# A helical minibinder against Corynebacterium single-stranded DNA-binding protein

The starting design was a 70-residue minibinder that laid two helices across the strands and an adjoining loop of single-stranded DNA-binding protein from Corynebacterium.

Target sequence: MLPKTEINGNAVADWQEGVTNNGTGYINGRVACNKNRRNQSDGSWETVAAFFVNVTWWNPPQGVTLPRKGDRVQTYGELSTQQFEDKTGAHRTSSQLTAAFVRTFPKQDKPKPQGGWEQQGRAAQQSAWNAQPDDDEPPF

Starting binder: SEGELYTKTDLFDFYAEMQKRALEKSPEVQQRINELFLKKLDQLEAQGGKLTYAEFQEAKEEMERIAEEQ

In silico complex, binder last:
Amino acid sequence: MLPKTEINGNAVADWQEGVTNNGTGYINGRVACNKNRRNQSDGSWETVAAFFVNVTWWNPPQGVTLPRKGDRVQTYGELSTQQFEDKTGAHRTSSQLTAAFVRTFPKQDKPKPQGGWEQQGRAAQQSAWNAQPDDDEPPF
Amino acid sequence: SEGELYTKTDLFDFYAEMQKRALEKSPEVQQRINELFLKKLDQLEAQGGKLTYAEFQEAKEEMERIAEEQ
């Protein structure tokens, strides 16, 4: 029996939608969950823990909002470990969530990122992601 | 039981079952069930993560009614 869990986090990138060869629709994307703390010496925010999960929602209702990069996401489903081979041929694992639902909270407009996980938290978290091509996106 | 409080997990699991039952229904029916679920989830969260038996039963009955409209 796989564990079930709620995930609250932010979309790492714009989500994708598709249809399998058998005609099953889906949406999927990656969610970052961050735990941040205020650095009491300078008032900045730093990321102290992170969790990443790839989420797939099979047969979503028509017209659901697709998460865009940075959108807050709430989801629930079955958690599993997925194995895959990266572009260099290395075996890697990732957390996979088979979602019962995905709820998106779209950003209202195009302000600078808000909250304590901005550039300072991004730097601490992003050390594992420094090879990412996108250079100005806030971490999640 | 009427004195029992219901959690987010109870609501999530009920919605997952309703989604399965609604797969053969029109896109409009599926969307109405999802919207009702999200509304009830907002209520539950505003109430500290609990629904009463009456509130949960209301959600169940309404989702089941929508699922049978075809």

The binder's F12, Y15, F37 and L41 gathered around the target's F101. Binder residues K8, D13 and D42 formed salt bridges with the target's E6, K4 and R103, respectively, while L23, P27 and N34 lay along the target loop from N59 to Q62.

All structures here were modelled, and every verdict on binding came from a predicted rating of the interface, not a measurement. Each variant was built on the incumbent, the best design up to that point, and compared with it.

## The strand face and the neighboring loop

F12->M/L23->V scored above the starting design and became the incumbent. In helix 1, methionine kept the phenylalanine's contacts with the target's Y76 and F101, though not with E6 in this model, and valine rested on target N59 as leucine had. The binder's Q30 also gained a hydrogen bond to the backbone of N59 and contact with target P61. Neither substitution could be credited alone.

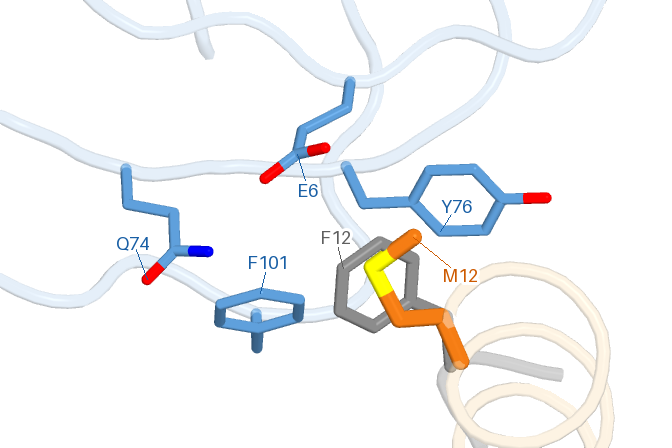
F12->M beside target E6, Q74, Y76 and F101, with the old side chain in gray, the new one in orange and target residues in blue. Each close-up shows one of several predicted models, with close polar atoms joined by dashes; only those that persist from model to model count as bonds in the text.

Q30->N came out ahead in the prediction and was carried forward. This helix 2 residue kept its hydrogen bond to the target's N59 backbone but lost contact with P61. The shorter amide may have made the same bond with less flexibility to give up.

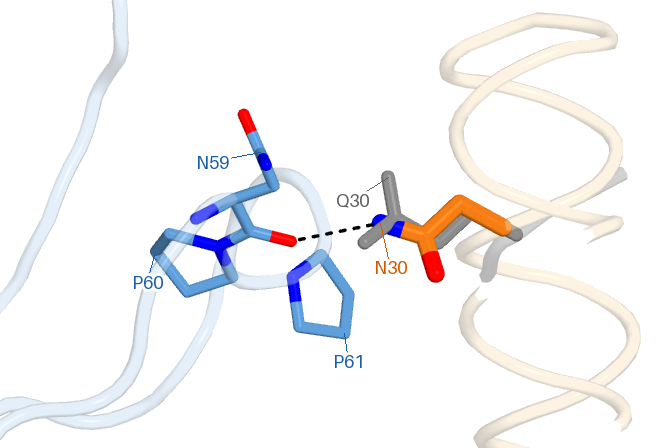
Q30->N with target N59, P60 and P61.

K8->L/N30->D scored far below the incumbent. The complex could not be modelled reliably, so its contacts were unknown. Leucine could not replace lysine's salt bridge to target E6, and aspartate lacked the amide donor that asparagine could offer the N59 backbone. Either loss might have mattered.

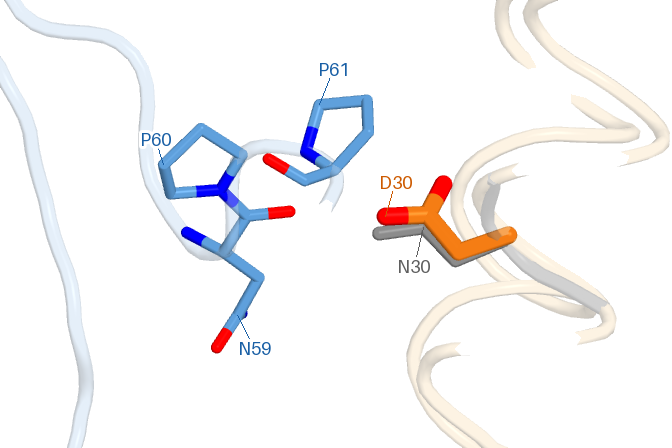
N30->D laid onto the earlier design's pose, with target N59, P60 and P61.

N34->Q underperformed in silico. The longer side chain kept its contact with the target's P61 and reached W57 as well. The contacts did not explain the decline, but simply touching more of the target was evidently not enough.

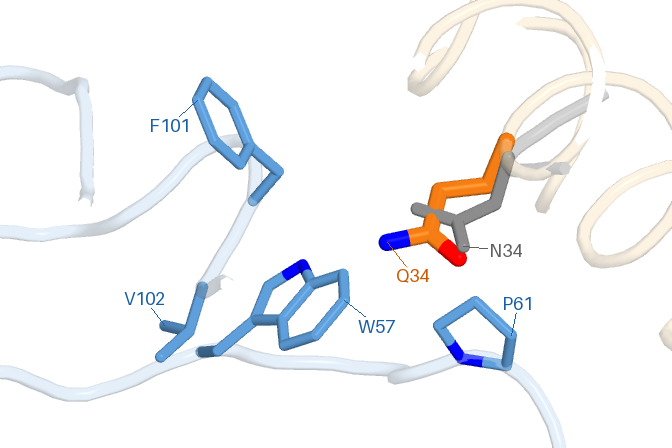
N34->Q with target W57, P61, F101 and V102.

## Around the target's Q74 and F101

A16->N/L41->M was computed to be strongly unfavorable. Asparagine in helix 1 pressed against target A100, which alanine had only grazed. In helix 2, methionine gave up leucine's contact with target F101 and just brushed Q74 and R103. A loosened hydrophobic cluster was one plausible cause, a crowded polar group at position 16 another.

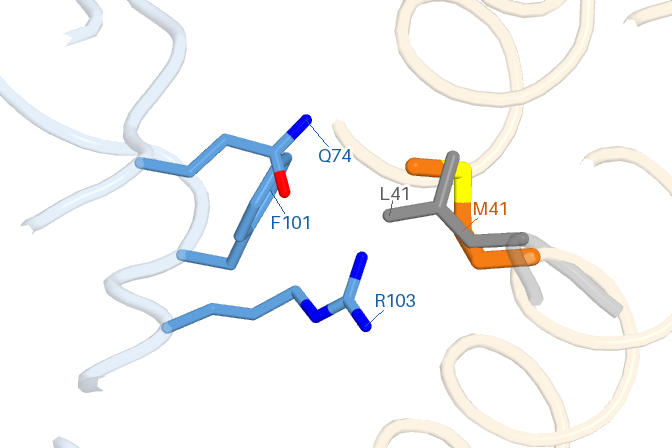
L41->M with target Q74, F101 and R103.

N34->I/L41->Q also fell far behind in the prediction. Isoleucine touched the target's W57 and P61, while glutamine traded the F101 contact for a hydrogen bond to target Q74. Elsewhere, binder Y15 gained contact and a backbone hydrogen bond with target A100, binder E17 paired with target K4, and binder D13 stopped leaning on target Y76. The new polar contacts apparently did not offset what was lost.

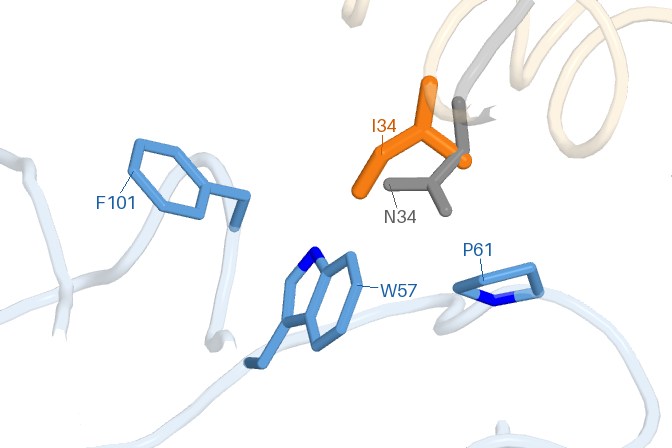
N34->I with target W57, P61 and F101.

L41->H, on its own, scored far below the incumbent. Histidine left the target's F101 and only skimmed Q74 and R103. Binder M12, which touched target E6 in the incumbent's model, lost that contact, and binder D13 no longer lay against target Y76. Every replacement at position 41 had abandoned F101, suggesting that leucine's branched, nonpolar shape suited the spot.

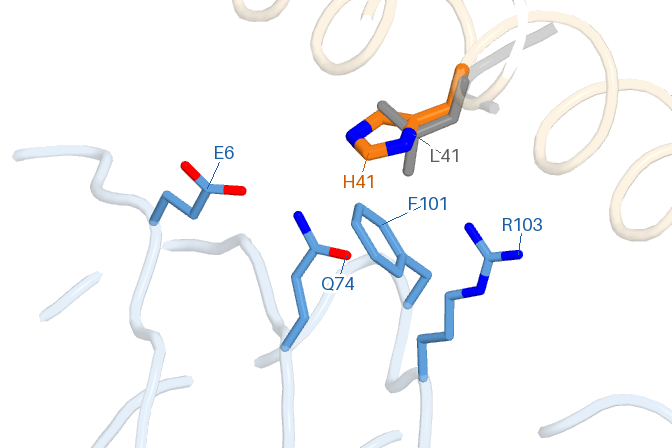
L41->H with target E6, Q74, F101 and R103.

M12->F/N30->Q, which restored two starting residues, underperformed by a wide margin in silico. Phenylalanine touched the same target residues as methionine: E6, Y76 and F101. Glutamine kept the bond to the target's N59 backbone and regained P61, and binder L41 picked up target R103. The contacts offered no clear explanation, although the result agreed with the earlier preference for asparagine at position 30.

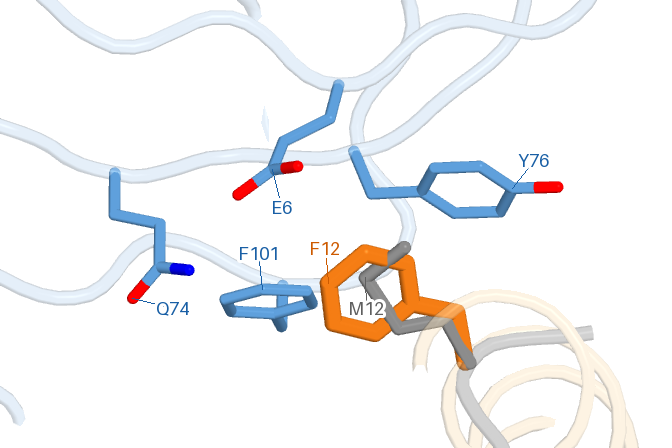
M12->F with target E6, Q74, Y76 and F101.

E45->K came out level with the incumbent and was not kept. The glutamate in helix 2 had hydrogen-bonded to target Q74 and formed a salt bridge with R103, whereas lysine made no lasting contact. Those interactions seemed dispensable, perhaps because water competed well for them.

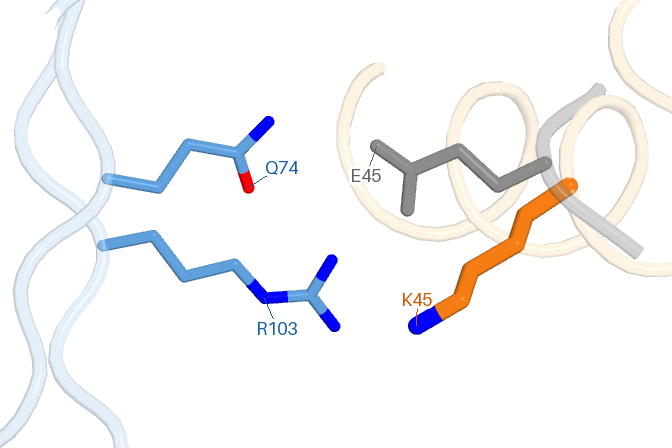
E45->K with target Q74 and R103.

## Helix 1 and the flanks of the interface

D13->F/P27->Y was computed to be highly unfavorable. Aspartate had formed a salt bridge with target K4 and both touched and hydrogen-bonded to Y76; phenylalanine merely lay against K4. At the start of helix 2, tyrosine only grazed target P60 and Q62, where proline had sat against Q62. Binder Y15 gained contact and a backbone hydrogen bond with target A100, and binder A16 reached target Y76. These gains probably could not replace the aspartate's polar pairing or the proline's compact fit.

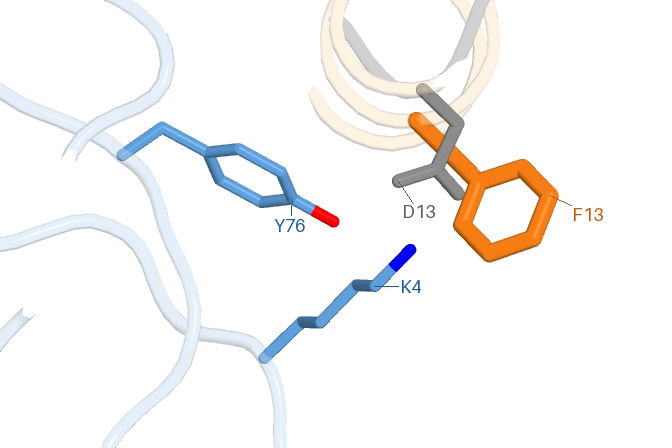
D13->F with target K4 and Y76.

K8->L, now without a second substitution, scored far below the incumbent. The salt bridge to target E6 gave way to glancing contact with E6 and Q74, and binder D13 stopped resting on target Y76. This pointed to a need for positive charge opposite E6. It could also have accounted for the earlier K8->L/N30->D result, leaving the effect of aspartate at position 30 unresolved.

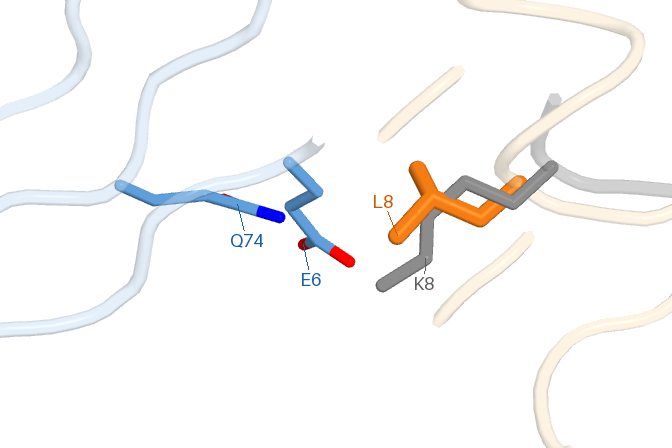
K8->L with target E6 and Q74.

Y15->F/N30->Y came out far behind in the prediction. Phenylalanine still met the target's F101 but lacked the hydroxyl. Tyrosine at position 30 hydrogen-bonded to target W57 and lay against P60 and P61, giving up the bond to the N59 backbone. Losing that bond was a plausible cost, though the two substitutions were not separated.

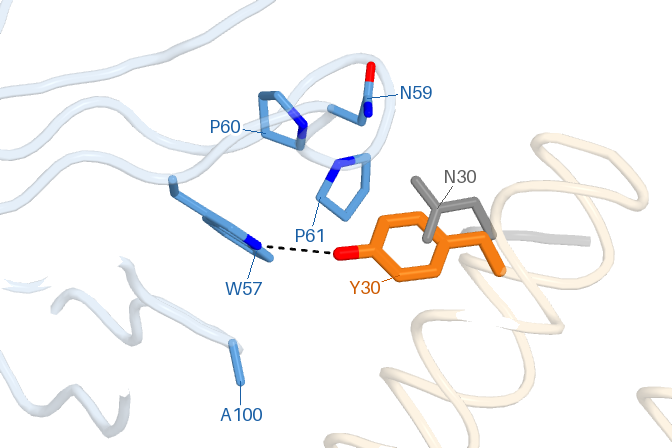
N30->Y with target W57, N59, P60, P61 and A100.

R32->K scored about the same as the incumbent, which stayed in place. Neither side chain at this helix 2 position engaged the target consistently, and the charge was preserved. Binder M12 lost its contact with target E6 at no evident cost.

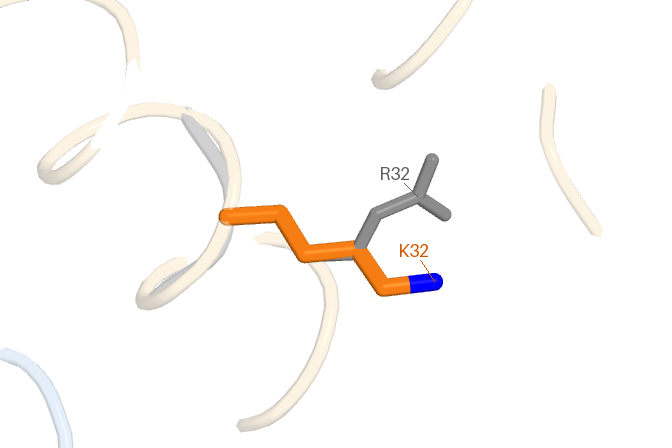
R32->K, with no target residue close enough to be drawn.

A16->F/L38->D heavily underperformed in silico. The binder adopted a different pose, with phenylalanine against the target's F101, V102 and R103. Aspartate left leucine's place beside R103 to touch target P61 and Q62 and hydrogen-bond to the Q62 backbone. A large ring may not have fitted where alanine had been, or leucine's nonpolar contact may have been needed to hold the original arrangement.

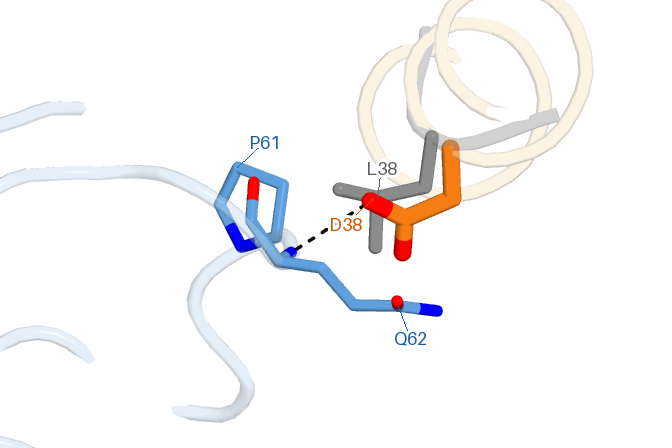
L38->D with target P61 and Q62, the old binder laid onto the new pose.

## The middle of helix 2

F37->H/D42->H was computed to be very unfavorable. No dependable placement of the binder emerged. The substitutions had put a polar ring where phenylalanine met target F101 and removed the carboxylate that paired with target R103.

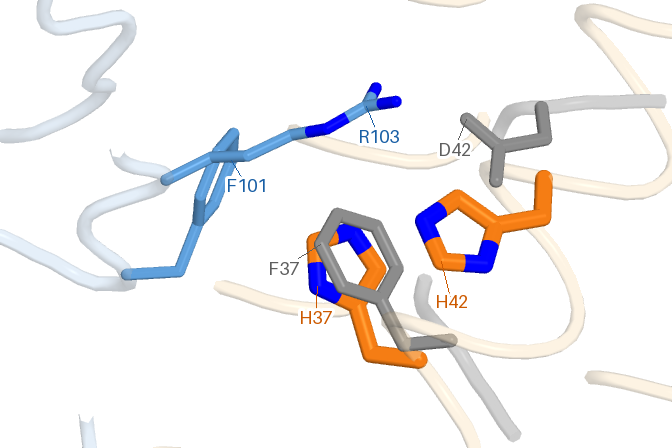
F37->H/D42->H with target F101 and R103.

F37->H alone scored below the incumbent, though less severely. Histidine still touched the target's F101, and binder L38 joined it there, but the smaller, more polar ring was probably a poorer partner. The steeper fall of the double substitution suggested that binder D42 contributed too.

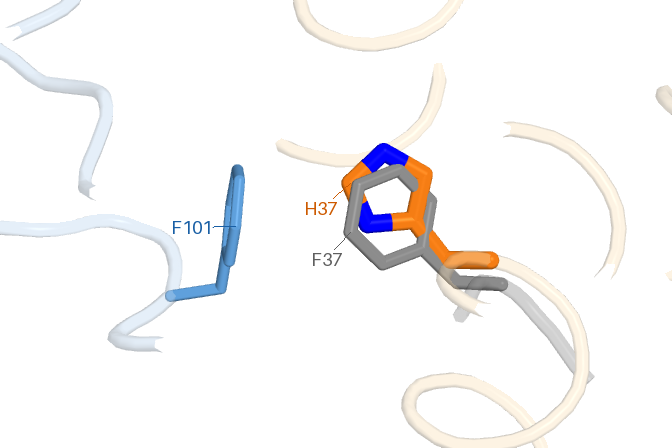
F37->H with target F101.

Y15->M/F37->Y landed far behind in the prediction. The model could not place the binder with any certainty. Both original rings had contacted target F101, so removing one and adding a hydroxyl to the other may have disrupted their shared cluster.

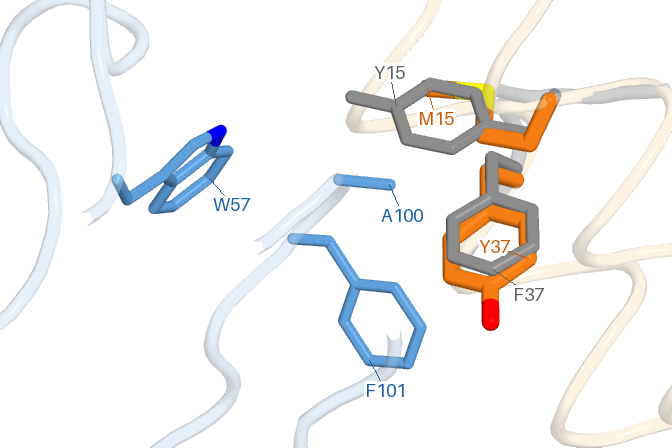
Y15->M/F37->Y laid onto the earlier design's pose, with target W57, A100 and F101.

F37->Y/L38->G scored far below the incumbent. Tyrosine maintained contact with target F101, but glycine retained almost none of leucine's contact with R103. Glycine also tends to destabilize helices, and the added hydroxyl may have been poorly accommodated, so the cause remained uncertain.

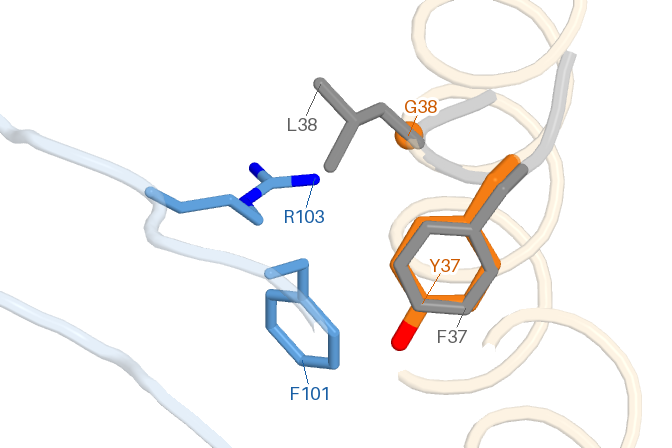
F37->Y/L38->G with target F101 and R103.

Q31->V/N34->Y outperformed the incumbent in silico and replaced it. Valine settled against the target's P61 and Q62, which glutamine had only brushed. Tyrosine extended asparagine's P61 contact to target W57 and V64 and hydrogen-bonded to the backbone of V102, while binder M12 lost target E6. Glutamine and isoleucine at position 34 had also reached W57 in variants that fell behind, so any benefit from tyrosine probably lay in its longer reach and backbone bond. Valine's share could not be separated out.

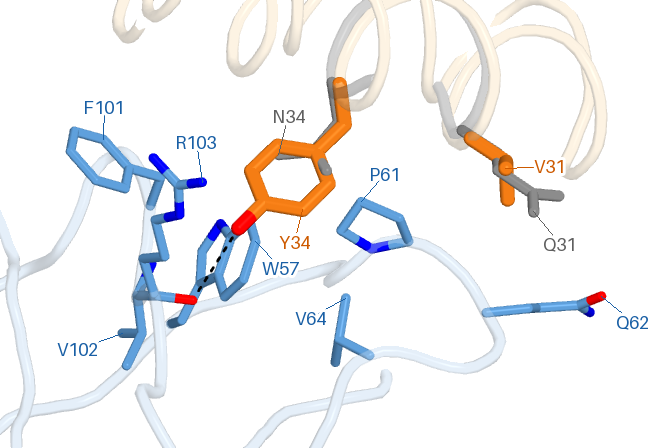
Q31->V/N34->Y with target W57, P61, Q62, V64, F101, V102 and R103.

## The interface as a whole

That variant was the best overall. It carried F12->M/L23->V/Q30->N/Q31->V/N34->Y, scored far above the starting design and had a confidently predicted interface.

Final binder: SEGELYTKTDLMDFYAEMQKRAVEKSPEVNVRIYELFLKKLDQLEAQGGKLTYAEFQEAKEEMERIAEEQ

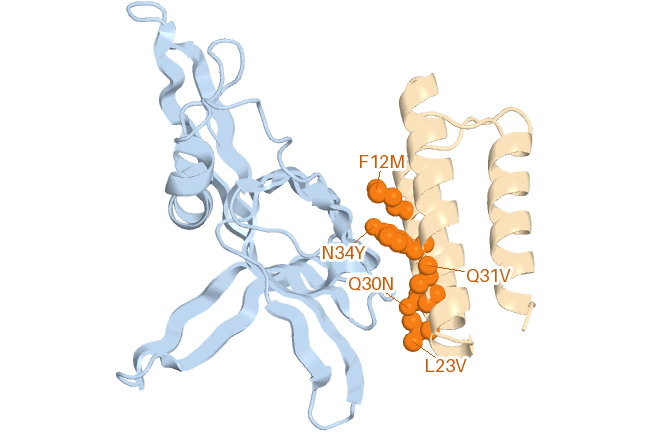
The final complex, with the target in pale blue, the binder in pale orange and side chains that differ from the start as orange spheres.

On the strands, the predictions favored nonpolar cover for the target's F101 and Y76, with methionine at binder position 12 and phenylalanine at 37, plus leucine at 38 against target R103. They also favored keeping binder Y15 and L41, although neither was among the final model's main contacts. Charge mattered selectively. Binder K8 opposite target E6 had the clearest support, while D13 opposite target K4 and Y76, and D42 opposite target R103, were supported only by paired substitutions. Binder positions 32 and 45 tolerated lysine.

Along the loop, the predictions favored compact residues at binder positions 23, 27 and 31, and asparagine at 30 bonding to the target's N59 backbone, which binder Q19 also reached in the final model. Tyrosine at 34 spanned the target's W57, P61 and V64 and bonded to the V102 backbone.

The changes to avoid, by these predictions, were polar replacements at binder positions 37 and 41 and loss of the lysine facing target E6. Less certainly, the same went for bulk at 16, 27 or 30 and for removing the leucine at 38.